# Nanobody mutations against competence protein TfoX

The target is competence protein TfoX from Pseudomonadota.

Target sequence: MDNEAIEEMFEAVSPISIRKMFGGKGIYRDGVIFALELRDEILLKADAETAPLFSAAGARQWTYEGKKGKPVLMPYWSVPDAALDDPDEMAKWARLACEAGFRTAKT

Starting nanobody, numbered sequentially along the chain: QVQLQESGGGLVEAGGSLRLSCLGSGLTGGFIVIGWFRQAPGKEREFVASIISRNGKTNYADSVKGRFTISRDNAKNTVYLQMSSLKPEDTAVYYCAGLTQSSRTVWGQGTQVTVSS

In silico complex, binder last:
């Protein structure tokens, strides 16, 4: 996904900055990461307070196989389907992700 | 102030049924998503079932599919969880939770469900 598409998707939380990472891109607001782009998929930051709501909305948690085959659960969740074609819904999930990012950064 | 209140928990024998209710109050814009979660002693809280306000789509955890049904009554501002074919492993505190249209999370205080064998 190119940077212009990412900027359009996150217009409600602009300005954002985008940094290349191994395997994808990190998406930041005010120096705090709140989203990732991996293989054309956007993943939103969640914490203990908000992850249940992503799950309830049908989102998937990013998980990968760690050392010795143990799964690693990352604090990033797919965009709920209802938000992908509704900018007003997307704005609400993006704000939730930014708030989770800020809470996590302050611990 | 938006609040969620669960009711309908209790003691029931295995194979039995219960209906949980979640009453919303103080809500002016509704929920983007609202649903049920549960936490058994010594276990992490897990998703049970949800309903999306925009299109009414429901989602279920694999462990409850075919046994539990979520529904809503918009006139009463109430979401229901109909639980059937209950098993001892369904014993938990059940929580109602939702994401408001203003991007705020709201949790109820929980209702205890105990399934005896």
């Amino acid at each position: 996904m190119d940077n212009e598409a990412i900027e359009e998707m996150f217009e409600a939380v602009s300005p954002i900055s985008i940094r290349k990472m191994f395997g994808g891109k990190g998406i930041y607001r005010d120096g705090v990461i709140f989203a990732l782009e991996l293989r054309d998929e956007i993943l939103l930051k969640a914490d203990a307070e908000t992850a249940p709501l992503f799950s309830a909305a049908g989102a998937r948690q990013w998980t990968y196989e760690g050392k010795k085959g143990k799964p690693v659960l990352m604090p990033y969740w797919s965009v709920p389907d209802a938000a992908l074609d509704d900018p007003d819904e997307m704005a609400k999930w993006a704000r939730l992700a930014c708030e989770a990012g800020f809470r996590t950064a302050k611990t | 102030q938006v609040q969620l209140q669960e009711s309908g928990g209790g003691l029931v024998e295995a194979g039995g049924s219960l209906r949980l209710s979640c009453l919303g109050s103080g809500l002016t814009g509704g929920f983007i998503v609202i649903g049920w979660f549960r936490q058994a002693p010594g276990k992490e809280r897990e998703f049970v079932a949800s309903i999306i306000s925009r299109n009414g789509k429901t989602n279920y955890a694999d462990s409850v599919k075919g046994r539990f049904t979520i529904s809503r009554d918009n006139a009463k501002n109430t979401v229901y969880l109909q639980m059937s074919s209950l098993k001892p492993e369904d014993t938990a505190v059940y929580y109602c939770a939702g994401l408001t249209q203003s991007s705020r999370t709201v949790w109820g205080q929980g209702t205890q469900v105990t399934v005896s064998s």

All structures and binding changes described here are computed predictions, not experimental observations.

## Trial 1: p.Thr105Val

How does p.Thr105Val, in CDR3, affect the starting nanobody?

Result: The mutation is predicted to be strongly beneficial, and the variant becomes the current lead. Both side chains rest against the target's helical Leu53. Valine replaces threonine's hydroxyl with a methyl group, which probably suits this nonpolar neighbour better.

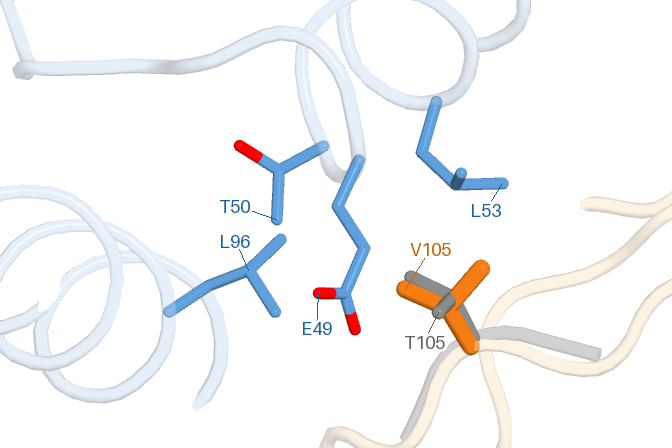
The p.Thr105Val site, with the old side chain gray, the new one orange, and target Glu49, Thr50, Leu53 and Leu96 blue. Here and below, any dashes link polar atoms that lie close in one sampled model; the text counts only contacts that most of the models share.

## Trial 2: p.Arg54His and p.Val105Tyr

What follows from p.Arg54His in CDR2 together with p.Val105Tyr in CDR3?

Result: This is a much poorer predicted binder, with no reliable placement on TfoX. In the current lead, Arg54 hydrogen-bonds to the target's Ala82 backbone and forms salt bridges with Asp85 and Asp86. Histidine is shorter and mostly uncharged, while tyrosine may crowd target Leu53; either could be responsible.

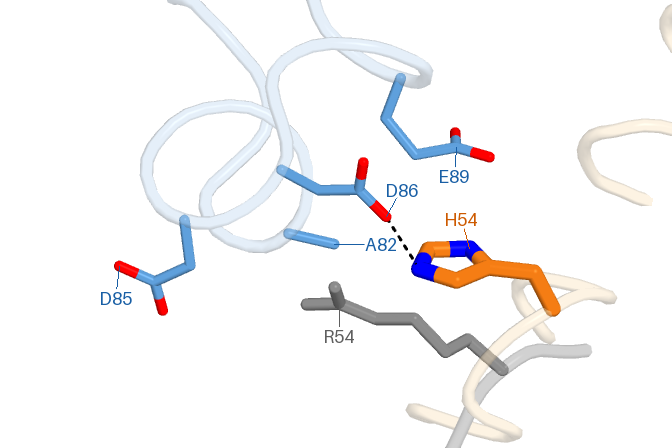
The p.Arg54His site with target Ala82, Asp85, Asp86 and Glu89.

## Trial 3: p.Ser103Tyr

What does p.Ser103Tyr do in CDR3?

Result: It is predicted to be strongly deleterious. Ser103 hydrogen-bonds to the backbone of target Lys92, whereas the variant has no dependable pose. A large, rigid ring may fit poorly beside this helix.

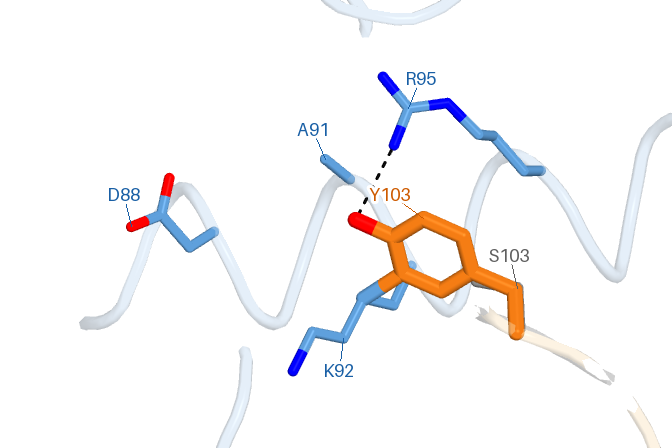
The p.Ser103Tyr site with target Asp88, Ala91, Lys92 and Arg95.

## Trial 4: p.Val33Phe and p.Ile52Val

How does the nanobody fare with p.Val33Phe in CDR1 and p.Ile52Val in CDR2?

Result: The pair makes a far poorer predicted binder, whose position is uncertain. Val33 normally meets target Ala56 and Trp93, and Ile52 meets target Ala57. Phenylalanine could overfill the first site, and valine could leave a gap at the second.

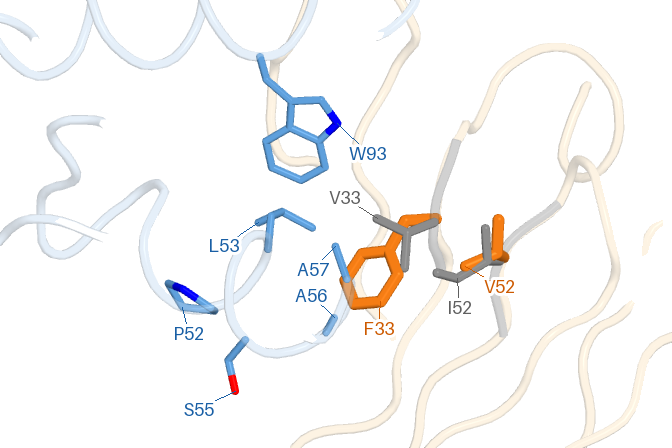
The p.Val33Phe and p.Ile52Val variant laid onto the earlier pose, with target Leu53, Ala56, Ala57 and Trp93.

## Trial 5: p.Arg54Ser and p.Gln101Asn

What is the effect of p.Arg54Ser in CDR2 with p.Gln101Asn in CDR3?

Result: The combination is predicted to be roughly neutral, so the current lead stays. Ser54 gives up arginine's salt bridges but hydrogen-bonds to target Glu89. Asn101 keeps the hydrogen bond to target Lys92 and also packs against it. The salt bridges seem dispensable, although the new contacts may compensate.

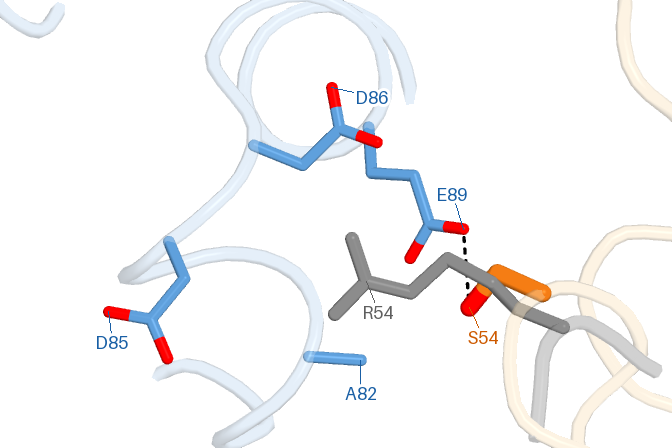
The p.Arg54Ser site with target Ala82, Asp85, Asp86 and Glu89.

## Trial 6: p.Ser50Ala and p.Ser103Lys

What happens with p.Ser50Ala in CDR2 and p.Ser103Lys in CDR3?

Result: Together they are predicted to be highly deleterious, and no trustworthy pose emerges. The mutations remove hydroxyls that bond to the target backbone at Ala56 and Lys92, respectively. Lysine also brings positive charge near target Lys92 and Arg95, possibly causing repulsion.

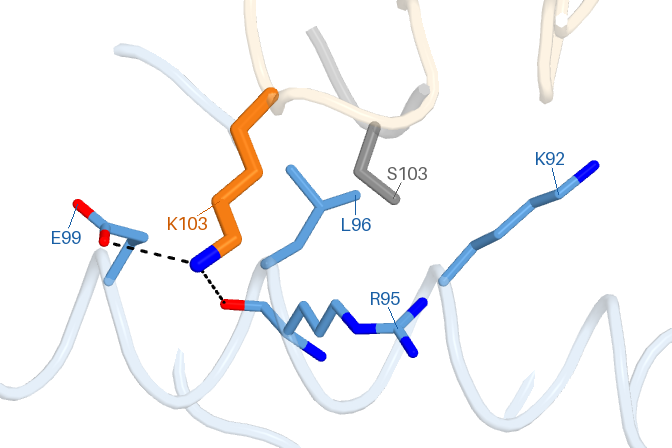
The p.Ser103Lys site with target Lys92, Arg95, Leu96 and Glu99.

## Trial 7: p.Ser50Lys and p.Leu99Pro

How do p.Ser50Lys in CDR2 and p.Leu99Pro in CDR3 change the prediction?

Result: The variant is a much poorer predicted binder and cannot be placed reliably. Leu99 ordinarily covers a hydrophobic patch of target Leu53, Trp93 and Leu96. Proline has less reach and constrains the loop, while lysine may be too long where Ser50 meets target Ala56.

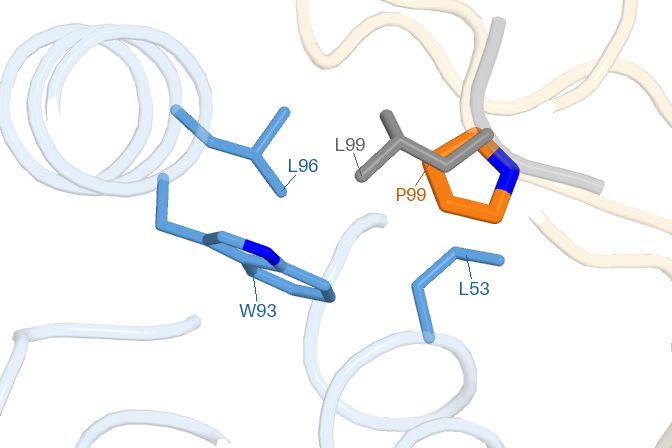
The p.Leu99Pro site, laid onto the earlier pose, with target Leu53, Trp93 and Leu96.

## Trial 8: p.Ile32Met and p.Ser50Gly

What comes of combining p.Ile32Met in CDR1 with p.Ser50Gly in CDR2?

Result: This much better predicted binder becomes the current lead. Met32 retains isoleucine's contacts with target Lys92 and Trp93. Gly50 loses serine's hydrogen bond and only grazes target Ala56. Elsewhere, nanobody Val33 gains contact with target Leu53, Phe47 with target Ser55, and Lys57 forms a salt bridge with target Asp81, although Ser103 stops packing against target Lys92. A flexible methionine and the space freed by glycine may let the surfaces settle together, but neither mutation is tested alone.

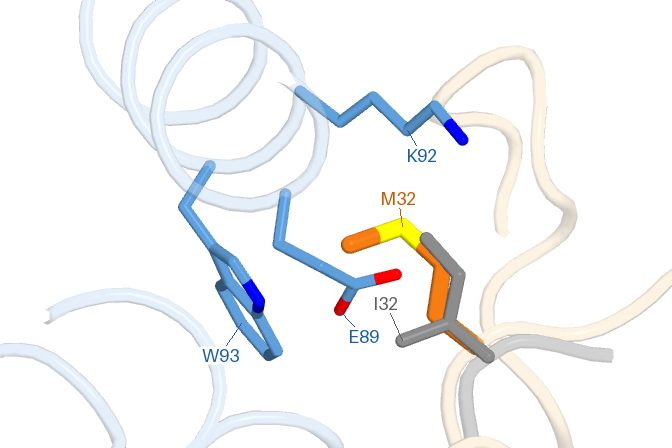
The p.Ile32Met site with target Glu89, Lys92 and Trp93.

## Trial 9: p.Gly35Gln and p.Gln101Pro

How does the current lead respond to p.Gly35Gln in CDR1 and p.Gln101Pro in CDR3?

Result: A strongly deleterious effect is predicted, with the pose left unresolved. Glutamine adds bulk where Gly35 just brushes target Ala56, and proline cannot reproduce Gln101's side-chain hydrogen bond to target Lys92. Either might disturb the fit.

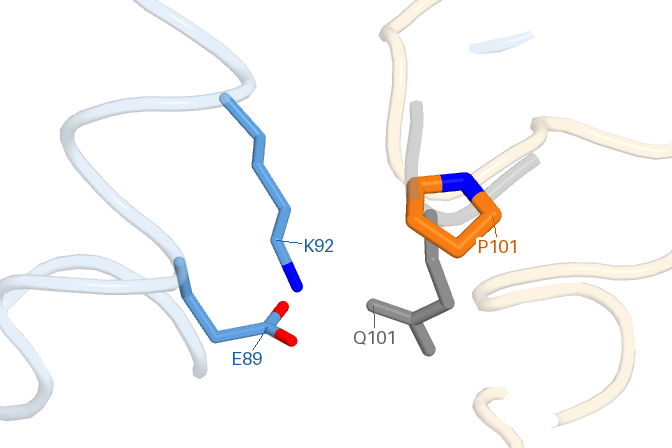
The p.Gln101Pro site, laid onto the earlier pose, with target Glu89 and Lys92.

## Trial 10: p.Ile34Trp and p.Gly98Phe

What do p.Ile34Trp in CDR1 and p.Gly98Phe in CDR3 contribute?

Result: They yield a poorer predicted binder. Before and after, nanobody positions 34 and 98 make only marginal contact with target Ala56 and Leu53, respectively. The contacts do not explain the decline.

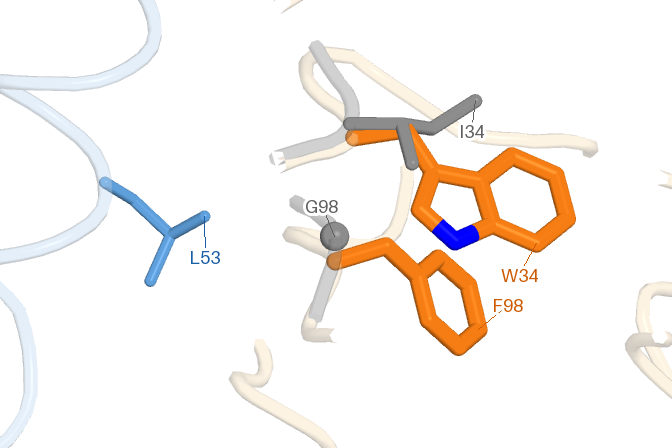
The p.Ile34Trp and p.Gly98Phe sites with target Leu53.

## Trial 11: p.Met32Trp and p.Val33Ile

How do the adjacent CDR1 mutations p.Met32Trp and p.Val33Ile perform?

Result: The pair is predicted to be strongly deleterious. Trp32 keeps methionine's contacts and adds packing and a hydrogen bond with target Glu89, but Ile33 loses target Leu53. Nanobody Leu99 also loses target Trp93, Arg54 stops packing against target Asp86, and Ser103 loses its backbone hydrogen bond. The extra bulk may push the surfaces out of register.

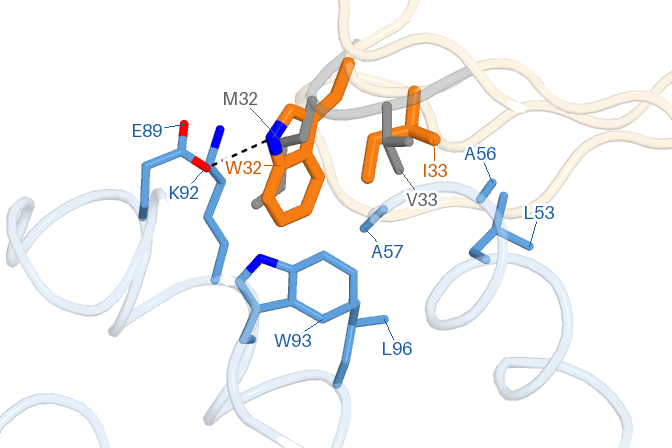
The p.Met32Trp and p.Val33Ile sites with target Leu53, Glu89, Lys92 and Trp93.

## Trial 12: p.Gly35Ala and p.Leu99Pro

What is the outcome of p.Gly35Ala in CDR1 with p.Leu99Pro in CDR3?

Result: A far poorer predicted binder emerges. Ala35 now packs against target Ala56, but Pro99 retains only Leu53 of the target's hydrophobic patch. Nanobody Met32 and Ser103 gain contact with target Leu96, while Val33 loses target Ala57 and Gln101 loses its hydrogen bond. The gains apparently cannot offset the losses.

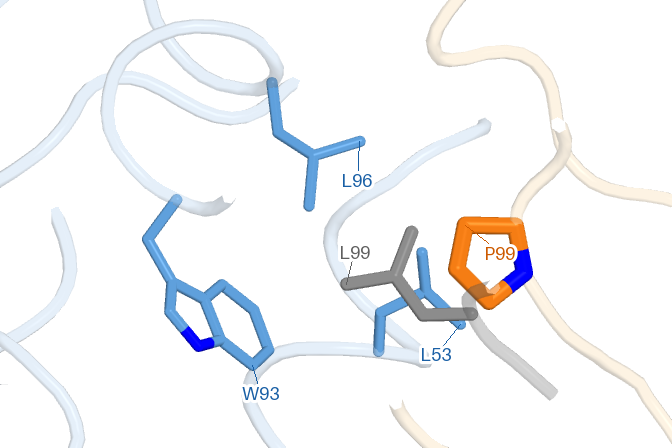
The p.Leu99Pro site with target Leu53, Trp93 and Leu96.

## Trial 13: p.Arg54Ser and p.Ser103Leu

Where do p.Arg54Ser in CDR2 and p.Ser103Leu in CDR3 leave the design?

Result: The combination is predicted to be beneficial and is carried forward in the current lead. Ser54 loses the salt bridge to target Asp86 and only skims Ala82 and Glu89. Leu103 trades a backbone hydrogen bond for packing against target Lys92 and Arg95, whose long carbon stems can accommodate a nonpolar partner. Leucine is the likelier contributor, though this trial does not isolate it.

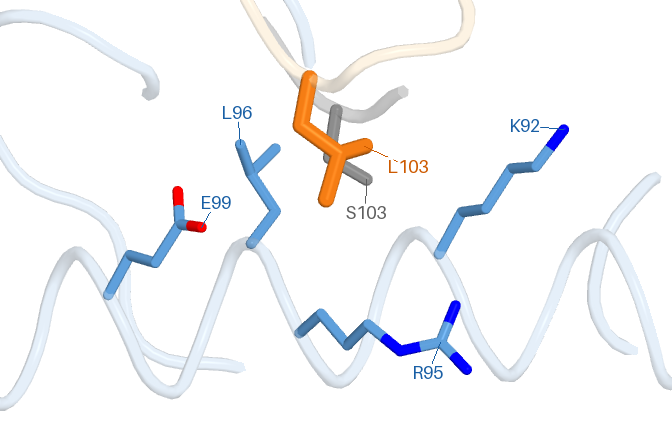
The p.Ser103Leu site with target Lys92, Arg95, Leu96 and Glu99.

## Trial 14: p.Val33Ile and p.Leu103Phe

What results from p.Val33Ile in CDR1 alongside p.Leu103Phe in CDR3?

Result: These mutations are predicted to be highly deleterious. Phe103 still meets target Lys92 and Arg95, but Ile33 loses target Leu53 and Trp93, and nanobody Leu99 also loses Trp93. The resemblance to trial 11 suggests that position 33 has little spare room, although phenylalanine may share the blame.

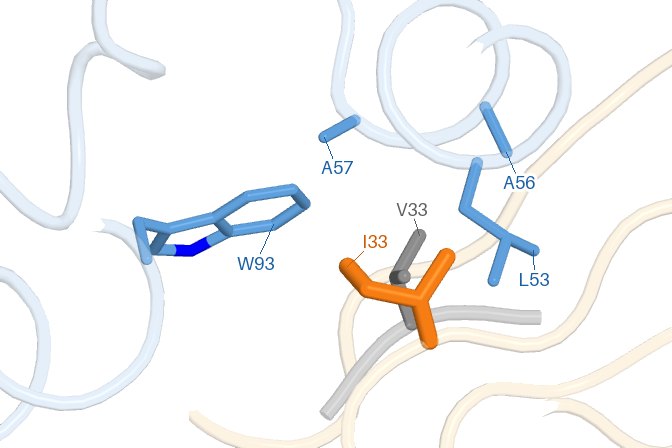
The p.Val33Ile site with target Leu53, Ala56, Ala57 and Trp93.

## Trial 15: p.Ser102Thr and p.Leu103Ser

What effect do p.Ser102Thr and p.Leu103Ser have in CDR3?

Result: This variant is a poorer predicted binder. Neither residue at nanobody position 102 makes lasting contact with TfoX. Ser103 regains the hydrogen bond to target Lys92's backbone but gives up leucine's packing against Lys92 and Arg95, suggesting that the packing is worth more.

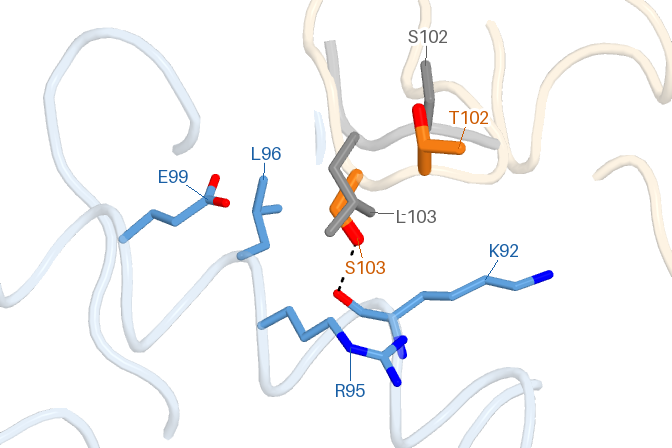
The p.Ser102Thr and p.Leu103Ser sites with target Lys92, Arg95, Leu96 and Glu99.

## Trial 16: p.Gly98Tyr and p.Leu99Asn

How does CDR3 respond to p.Gly98Tyr with p.Leu99Asn?

Result: The prediction is strongly deleterious. Tyr98, like glycine, hardly reaches target Leu53. Asn99 keeps Leu53 but loses target Trp93 and Leu96, and Gln101's hydrogen bond to target Lys92 disappears. A polar amide is probably a poor match for this hydrophobic patch.

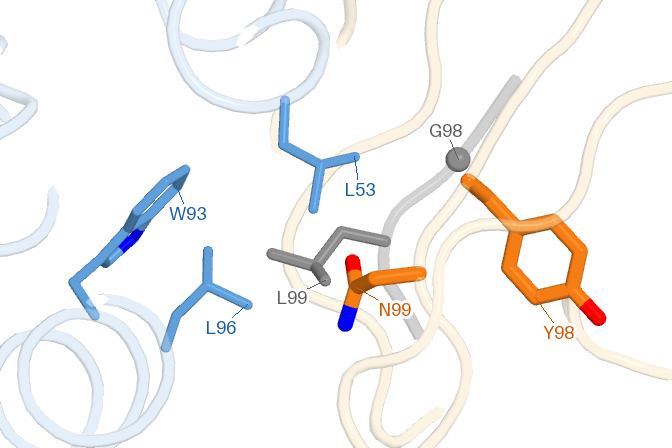
The p.Gly98Tyr and p.Leu99Asn sites with target Leu53, Trp93 and Leu96.

## Trial 17: p.Ile34Phe and p.Gly50Ser

What does the design do with p.Ile34Phe in CDR1 and p.Gly50Ser in CDR2?

Result: It becomes a much poorer predicted binder, lacking a credible pose. Ile34 and Gly50 both lie in faint contact with target Ala56, which explains little. Earlier leads accommodate Ser50, so phenylalanine may be disruptive, or serine may no longer suit the adjusted interface.

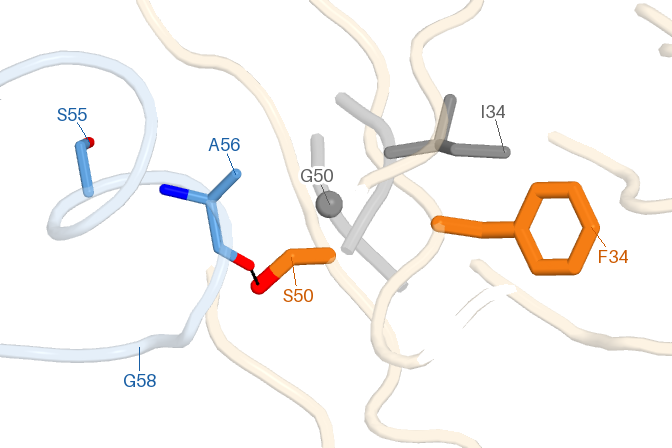
The p.Ile34Phe and p.Gly50Ser sites with target Ser55, Ala56 and Gly58.

## The resulting nanobody

The best design comes from trial 13 and carries p.Ile32Met, p.Ser50Gly, p.Arg54Ser, p.Ser103Leu and p.Thr105Val. It is a far better predicted binder than the start, with a confidently modelled interface.

Final sequence: QVQLQESGGGLVEAGGSLRLSCLGSGLTGGFMVIGWFRQAPGKEREFVAGIISSNGKTNYADSVKGRFTISRDNAKNTVYLQMSSLKPEDTAVYYCAGLTQSLRVVWGQGTQVTVSS

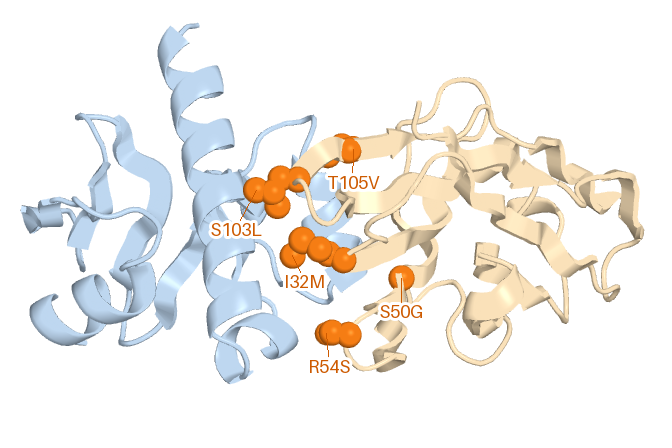
The whole final complex, with TfoX pale blue, the nanobody pale orange, and side chains that differ from the start as orange spheres.

## What TfoX wants from a binder

The predictions favor moderately sized nonpolar side chains against the target's helices. Nanobody Val33 and Leu99 cover target Leu53 and Trp93, with Val33 also reaching Ala56 and Ala57, and Leu99 reaching Leu96. Met32 meets target Lys92 and Trp93, Leu103 meets Lys92 and Arg95, and Val105 meets Glu49 and Leu53. Only valine at 105 has a predicted benefit shown in isolation.

Around these, framework Phe37 and Trp107 rest on target Pro52, Phe47 on Ser55 and Ala56, and Ile52 on Ala57 and Ala82. Amide side chains supply hydrogen bonds, Gln101 to target Lys92 and Asn59 to the Ala56 backbone. The favored design has glycine at 35 and 50, and does without a positive charge at 54.

The predictions disfavor tyrosine at 103. With less certainty, because the mutations come in pairs, they also argue against anything larger than valine at 33, proline or asparagine at 99, proline at 101, lysine at 50 or 103, and aromatic rings at 32, 34, 98, 103 or 105.